Q: An arginine stands out on one strand of this site, offering a positive charge and a long side chain to lean against. It belongs to a cupin type-1 domain-containing protein from Blastopirellula marina, and the binder is a nanobody.

The target sequence is: MDIVNLNDAPPFTTKDGSEIRELLAHRNSCIEKQSLAEARLPPGTSTTAHYHPKTEEIYYITHGQGRMQIGDELKDVVVGDSIAIPPGQVHQITNTGSETLRLLCCCAPAYEHDDTILVEPEEG

The starting nanobody is: QVQLQESGGGLVQAGGSLRLSCAASGNISVSYNMGWYRQAPGKEREFVAAIYGDGVTNYADSVKGRFTISRDNAKNTVYLQMNSLKPEDTAVYYCASLWYGYWGQGTQVTVSS

How do the two meet?

A: Every structure and every effect on binding here is a computer prediction, not a measurement. Numbering runs sequentially along each chain, without an antibody scheme.

In the binder's CDR2, Asp54 forms a salt bridge with that arginine, Arg67, while Tyr52 and Val56 lie against it. CDR3 reaches the target's Ala49, Gln92 and the stretch from Val119 to Pro121. Framework residues Tyr37 and Phe47 meet target Gly44.

Q: What does Y102L do in CDR3?

A: The calculation favors it, and this mutant becomes the running best. Tyr102 rests on target Pro121, whereas leucine only grazes it, and binder Asn27 loses its packing against target Pro121 and Glu122. These lost contacts do not explain the gain.

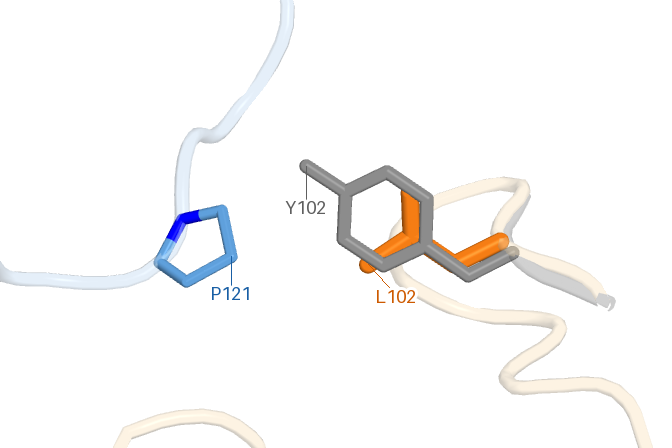
Y102L beside target Pro121, with the old side chain in gray, the new one in orange and the target in blue. Only one of the repeated predictions is pictured each time, with dashes for its possible hydrogen bonds; only those that persist from model to model count as bonds in the text.

Q: What about Y52W in CDR2?

A: It is disfavored. Tryptophan keeps tyrosine's contacts with target Arg67 and Thr94 and adds Leu74 and Thr96, but binder Asn58 loses its packing and hydrogen bond with Thr96. The larger ring may crowd its neighbor.

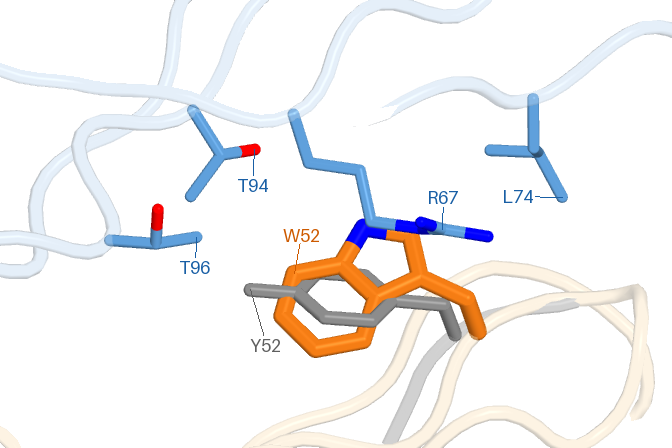
Y52W among target Arg67, Leu74, Thr94 and Thr96.

Q: How does W99L fare in CDR3?

A: The calculation strongly disfavors it. Trp99 lies against target Ala49, Gln69, Val90 and Gln92, and its backbone hydrogen-bonds to that of Ala49. With leucine, the binder has no reliable placement, which suggests that this position helps anchor the loop.

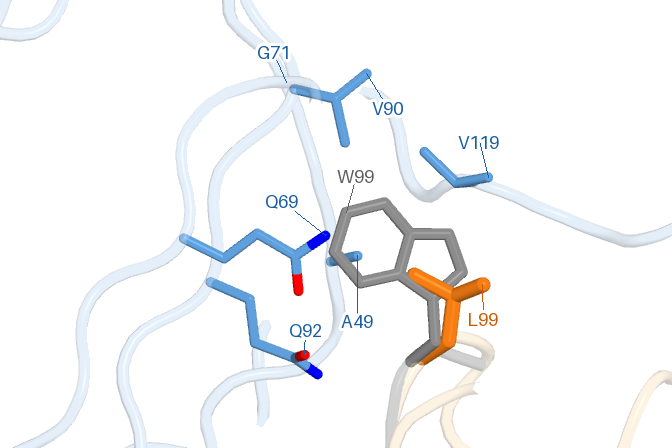
W99L with target Ala49, Gln69, Val90 and Gln92.

Q: And Y100L, next door?

A: This change is also strongly disfavored. Tyr100 lies along target Val119, Glu120 and Pro121. Leucine misses Glu120, and binder Asn27 loses its hydrogen bond to the backbone of target Glu122. A flat ring probably covers this stretch better.

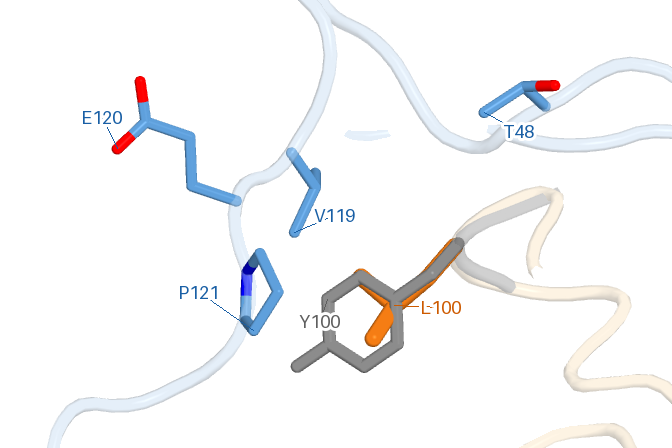
Y100L beside target Val119, Glu120 and Pro121.

Q: What happens with Y100I?

A: It is disfavored by a wide margin. No dependable pose emerges, so there are no new contacts to compare. Isoleucine, like leucine, may be a poor substitute for the ring's broad face.

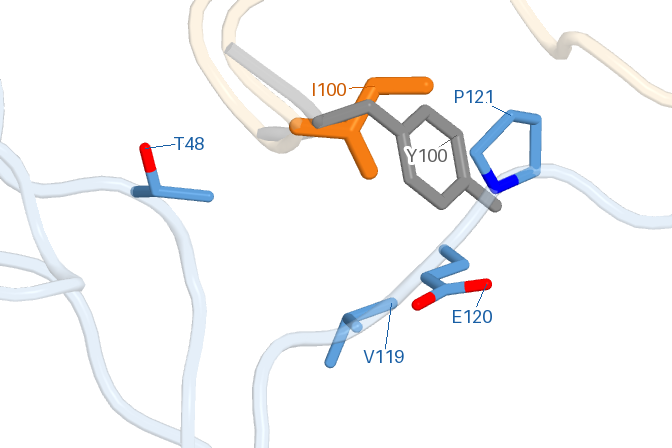
Y100I with target Thr48 and Val119 to Pro121.

Q: Back in CDR2, what does Y52F do?

A: The calculation favors it, so it joins Y102L in the running best. Phenylalanine keeps target Arg67 and Thr94 and gains Leu74 and Thr96, as tryptophan does, but without costing binder Asn58 its contacts. A ring without the hydroxyl seems to suit the leucine and the nonpolar parts of the arginine and threonines.

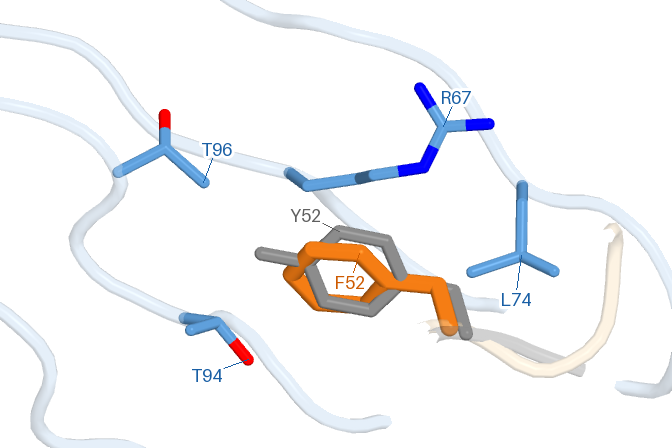
Y52F among target Arg67, Leu74, Thr94 and Thr96.

Q: From there, what about F52D?

A: It is strongly disfavored, and the binder's position becomes uncertain. A negative charge might look attractive near target Arg67, but binder Asp54 already pairs with that residue. Aspartate probably sacrifices the ring's packing while bringing like charges together.

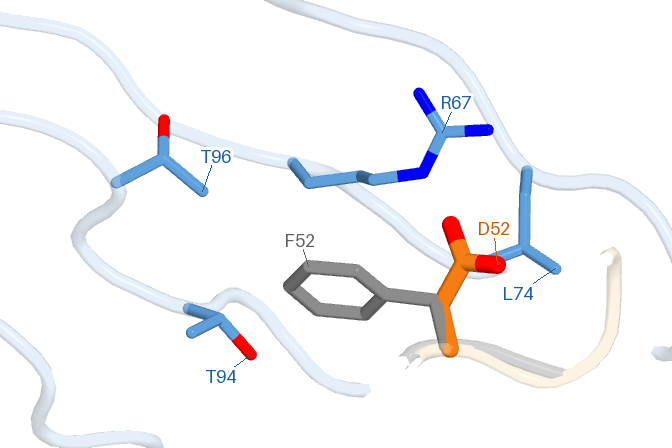
F52D laid onto the earlier design's pose, near target Arg67, Leu74, Thr94 and Thr96.

Q: How does W99L do with Phe52 in place?

A: The calculation again disfavors it heavily. Leucine only brushes target Ala49, Gln92 and Val119, and the backbone hydrogen bond to Ala49 is gone. Binder Phe47 picks up a contact with target Pro43, apparently too little to compensate.

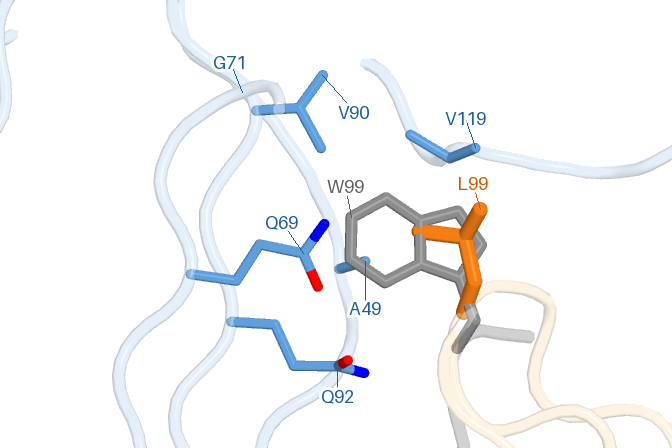
W99L near target Ala49, Gln92 and Val119.

Q: What does Y100F do?

A: It is neither favored nor disfavored, and the running best keeps Tyr100. Phenylalanine covers the same target residues, Val119, Glu120 and Pro121. That suggests the ring does the work and the hydroxyl adds little.

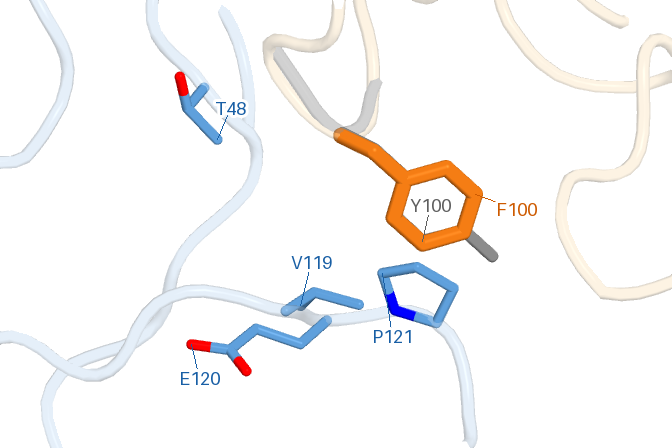
Y100F alongside target Val119, Glu120 and Pro121.

Q: And F52V?

A: This mutant is strongly disfavored and cannot be placed with confidence. Valine is nonpolar but probably too short to span target Arg67, Leu74, Thr94 and Thr96 as the ring does. Hydrophobic character alone appears insufficient.

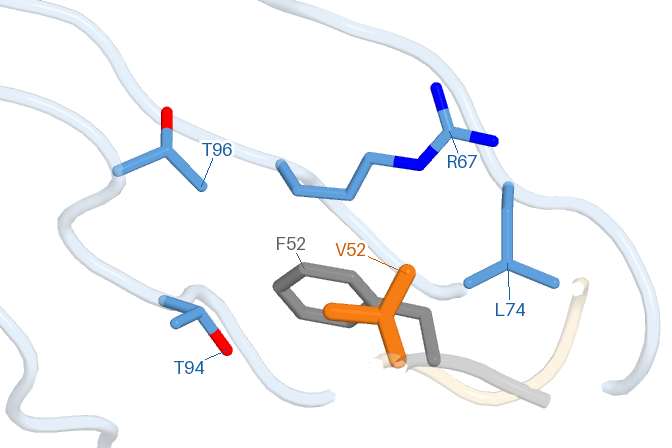
F52V with target Arg67, Leu74, Thr94 and Thr96.

Q: What comes of Y100I on the current running best?

A: The calculation still disfavors it strongly. This time there is a pose to read: isoleucine touches target Val119 and Pro121 but loses Glu120, just as leucine does. Both branched side chains seem to lack the coverage of an aromatic ring.

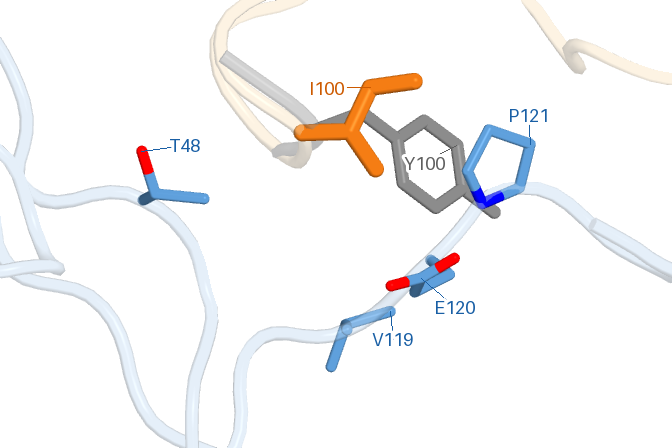
Y100I beside target Val119, Glu120 and Pro121.

Q: How about L102W?

A: It is disfavored, so Leu102 stays. Tryptophan restores the packing against target Pro121 that leucine hardly makes. Since both aromatic residues make that contact and both trail leucine, more contact here need not mean a better design.

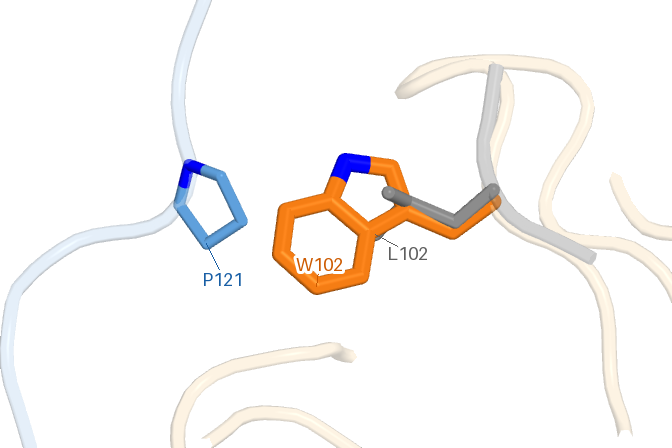
L102W next to target Pro121.

Q: What is the result for F52N?

A: The calculation disfavors it sharply and gives no trustworthy pose. Asparagine is uncharged, so charge is unlikely to be the whole problem with aspartate. Losing the ring against target Arg67 and its neighbors is the likelier cause, shared with valine.

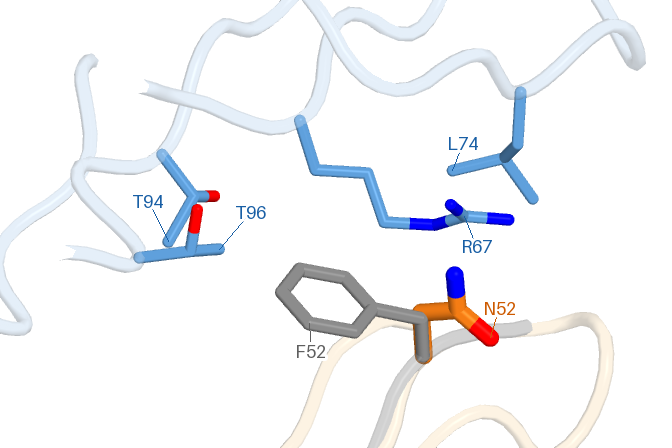
F52N laid onto the earlier design's pose, with target Arg67, Leu74, Thr94 and Thr96.

Q: And W99Q?

A: It is strongly disfavored, with no convincing arrangement of the complex. Glutamine could in principle hydrogen-bond with target Gln69 or Gln92, but its polar tip probably replaces little of tryptophan's packing against Ala49 and Val90.

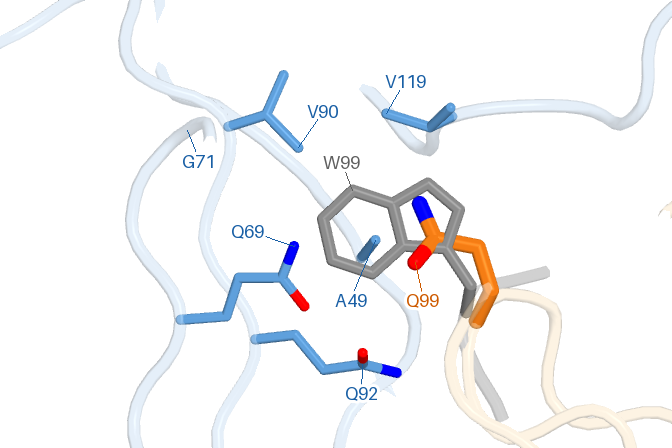
W99Q among target Ala49, Gln69, Val90 and Gln92.

Q: One residue earlier in CDR3, what does L98V do?

A: The calculation disfavors it. Leucine and valine both hydrogen-bond to target Gln92 through their own backbone, so the contacts leave the difference unexplained.

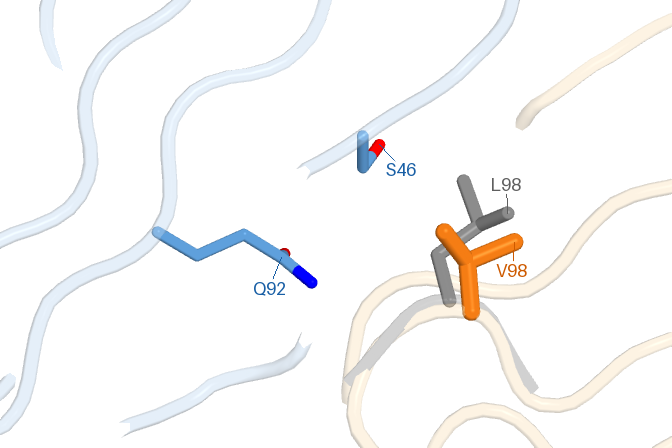
L98V near target Ser46 and Gln92.

Q: What about W99M?

A: It comes out about level, and Trp99 stays in the running best. Methionine gives up tryptophan's packing but keeps the backbone hydrogen bond with target Ala49 and settles against Val119, while binder Leu98 gains contact with target Ser46. A flexible, nonpolar chain may hold the loop in place where branched leucine and polar glutamine cannot.

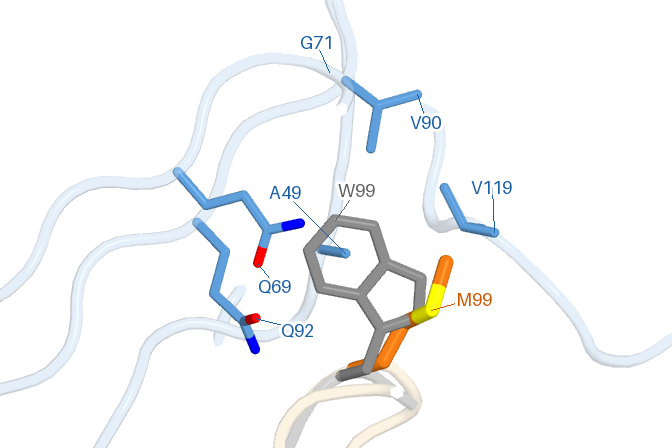
W99M with target Ala49, Gln69, Val90, Gln92 and Val119.

Q: How does L98R fare?

A: It is favored by the calculation and is carried forward with Y52F and Y102L. Arginine retains the backbone bond to target Gln92 and adds a hydrogen bond to the backbone of target Gly44. Its long side chain, tipped with donors, is well suited to reaching a loop carbonyl.

Other contacts shift too. Binder Asn33 trades its hydrogen bond to target Gln69 for one to Thr94. Binder Tyr37 stops packing against Gly44, and binder Asn58 loses its bond to the backbone of target Thr96. The gains apparently outweigh these losses.

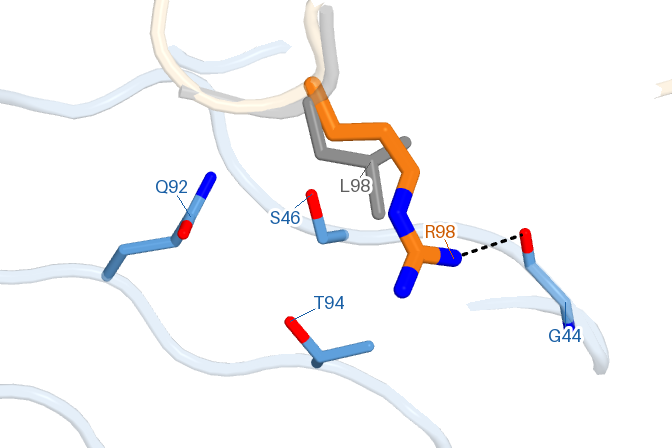
L98R among target Gly44, Ser46, Gln92 and Thr94.

Q: With Arg98 beside it, what does W99L do?

A: It remains strongly disfavored, and no reliable pose is found. The arginine's bond to target Gly44 does not seem to make up for losing tryptophan's fit around Ala49 and Val90.

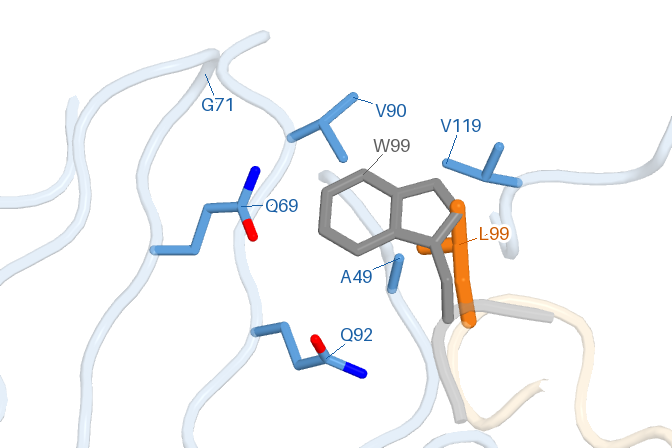
W99L laid onto the earlier design's pose, near target Ala49, Gln69, Val90 and Gln92.

Q: And R98M?

A: The calculation disfavors it, so Arg98 stays. Methionine keeps the backbone bond to target Gln92 and leans on Thr94, but loses the hydrogen bond to Gly44. Binder Asn33 switches back to target Gln69, and binder Tyr37 and Asn58 recover their lost contacts. This reversal suggests that arginine's polar tip matters, beyond simply having a long side chain.

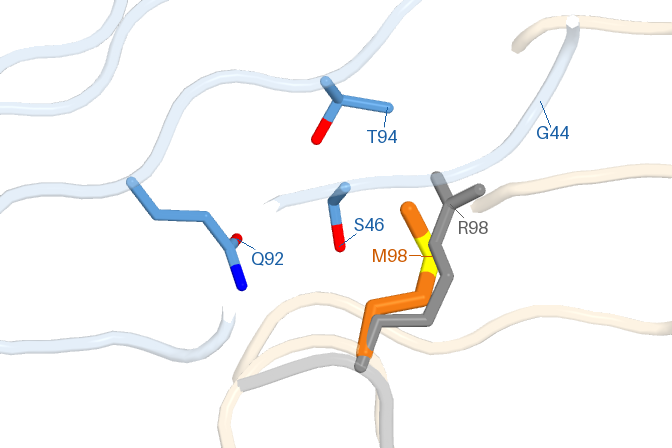
R98M with target Gly44, Ser46, Gln92 and Thr94.

Q: Which design is best overall?

A: The mutant combining Y52F, L98R and Y102L. The calculation strongly favors it over the starting nanobody and predicts its interface with confidence.

Its sequence is: QVQLQESGGGLVQAGGSLRLSCAASGNISVSYNMGWYRQAPGKEREFVAAIFGDGVTNYADSVKGRFTISRDNAKNTVYLQMNSLKPEDTAVYYCASRWYGLWGQGTQVTVSS

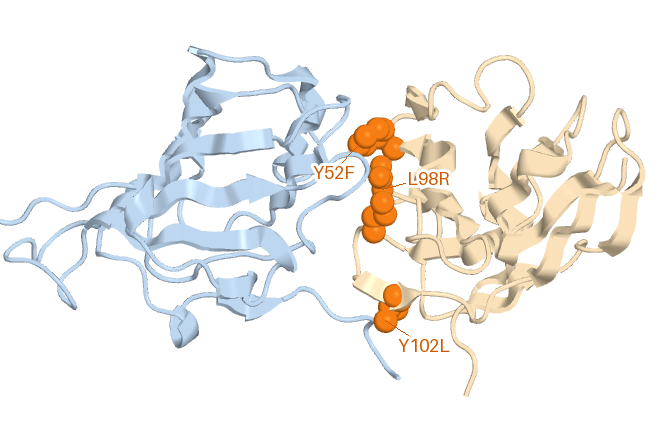
The whole final complex, with the target in pale blue, the binder in pale orange and the side chains changed by Y52F, L98R and Y102L as orange spheres.

Q: So what does this target want from a binder?

A: In CDR2, the predictions favor phenylalanine at 52, lying across target Arg67, Leu74, Thr94 and Thr96 beside the salt bridge from binder Asp54. In CDR3, they favor arginine at 98 to reach the backbone of target Gly44. Position 99 needs a side chain that preserves the backbone pairing with target Ala49, either tryptophan or methionine. Position 100 needs a ring, tyrosine or phenylalanine, along target Val119 to Pro121. At 102, leucine is preferred to tyrosine or tryptophan despite making little contact.

The predictions weigh most heavily against small side chains at 52, leucine or glutamine at 99, and leucine or isoleucine at 100. Less severely, they disfavor tryptophan at 52 and valine or methionine at 98.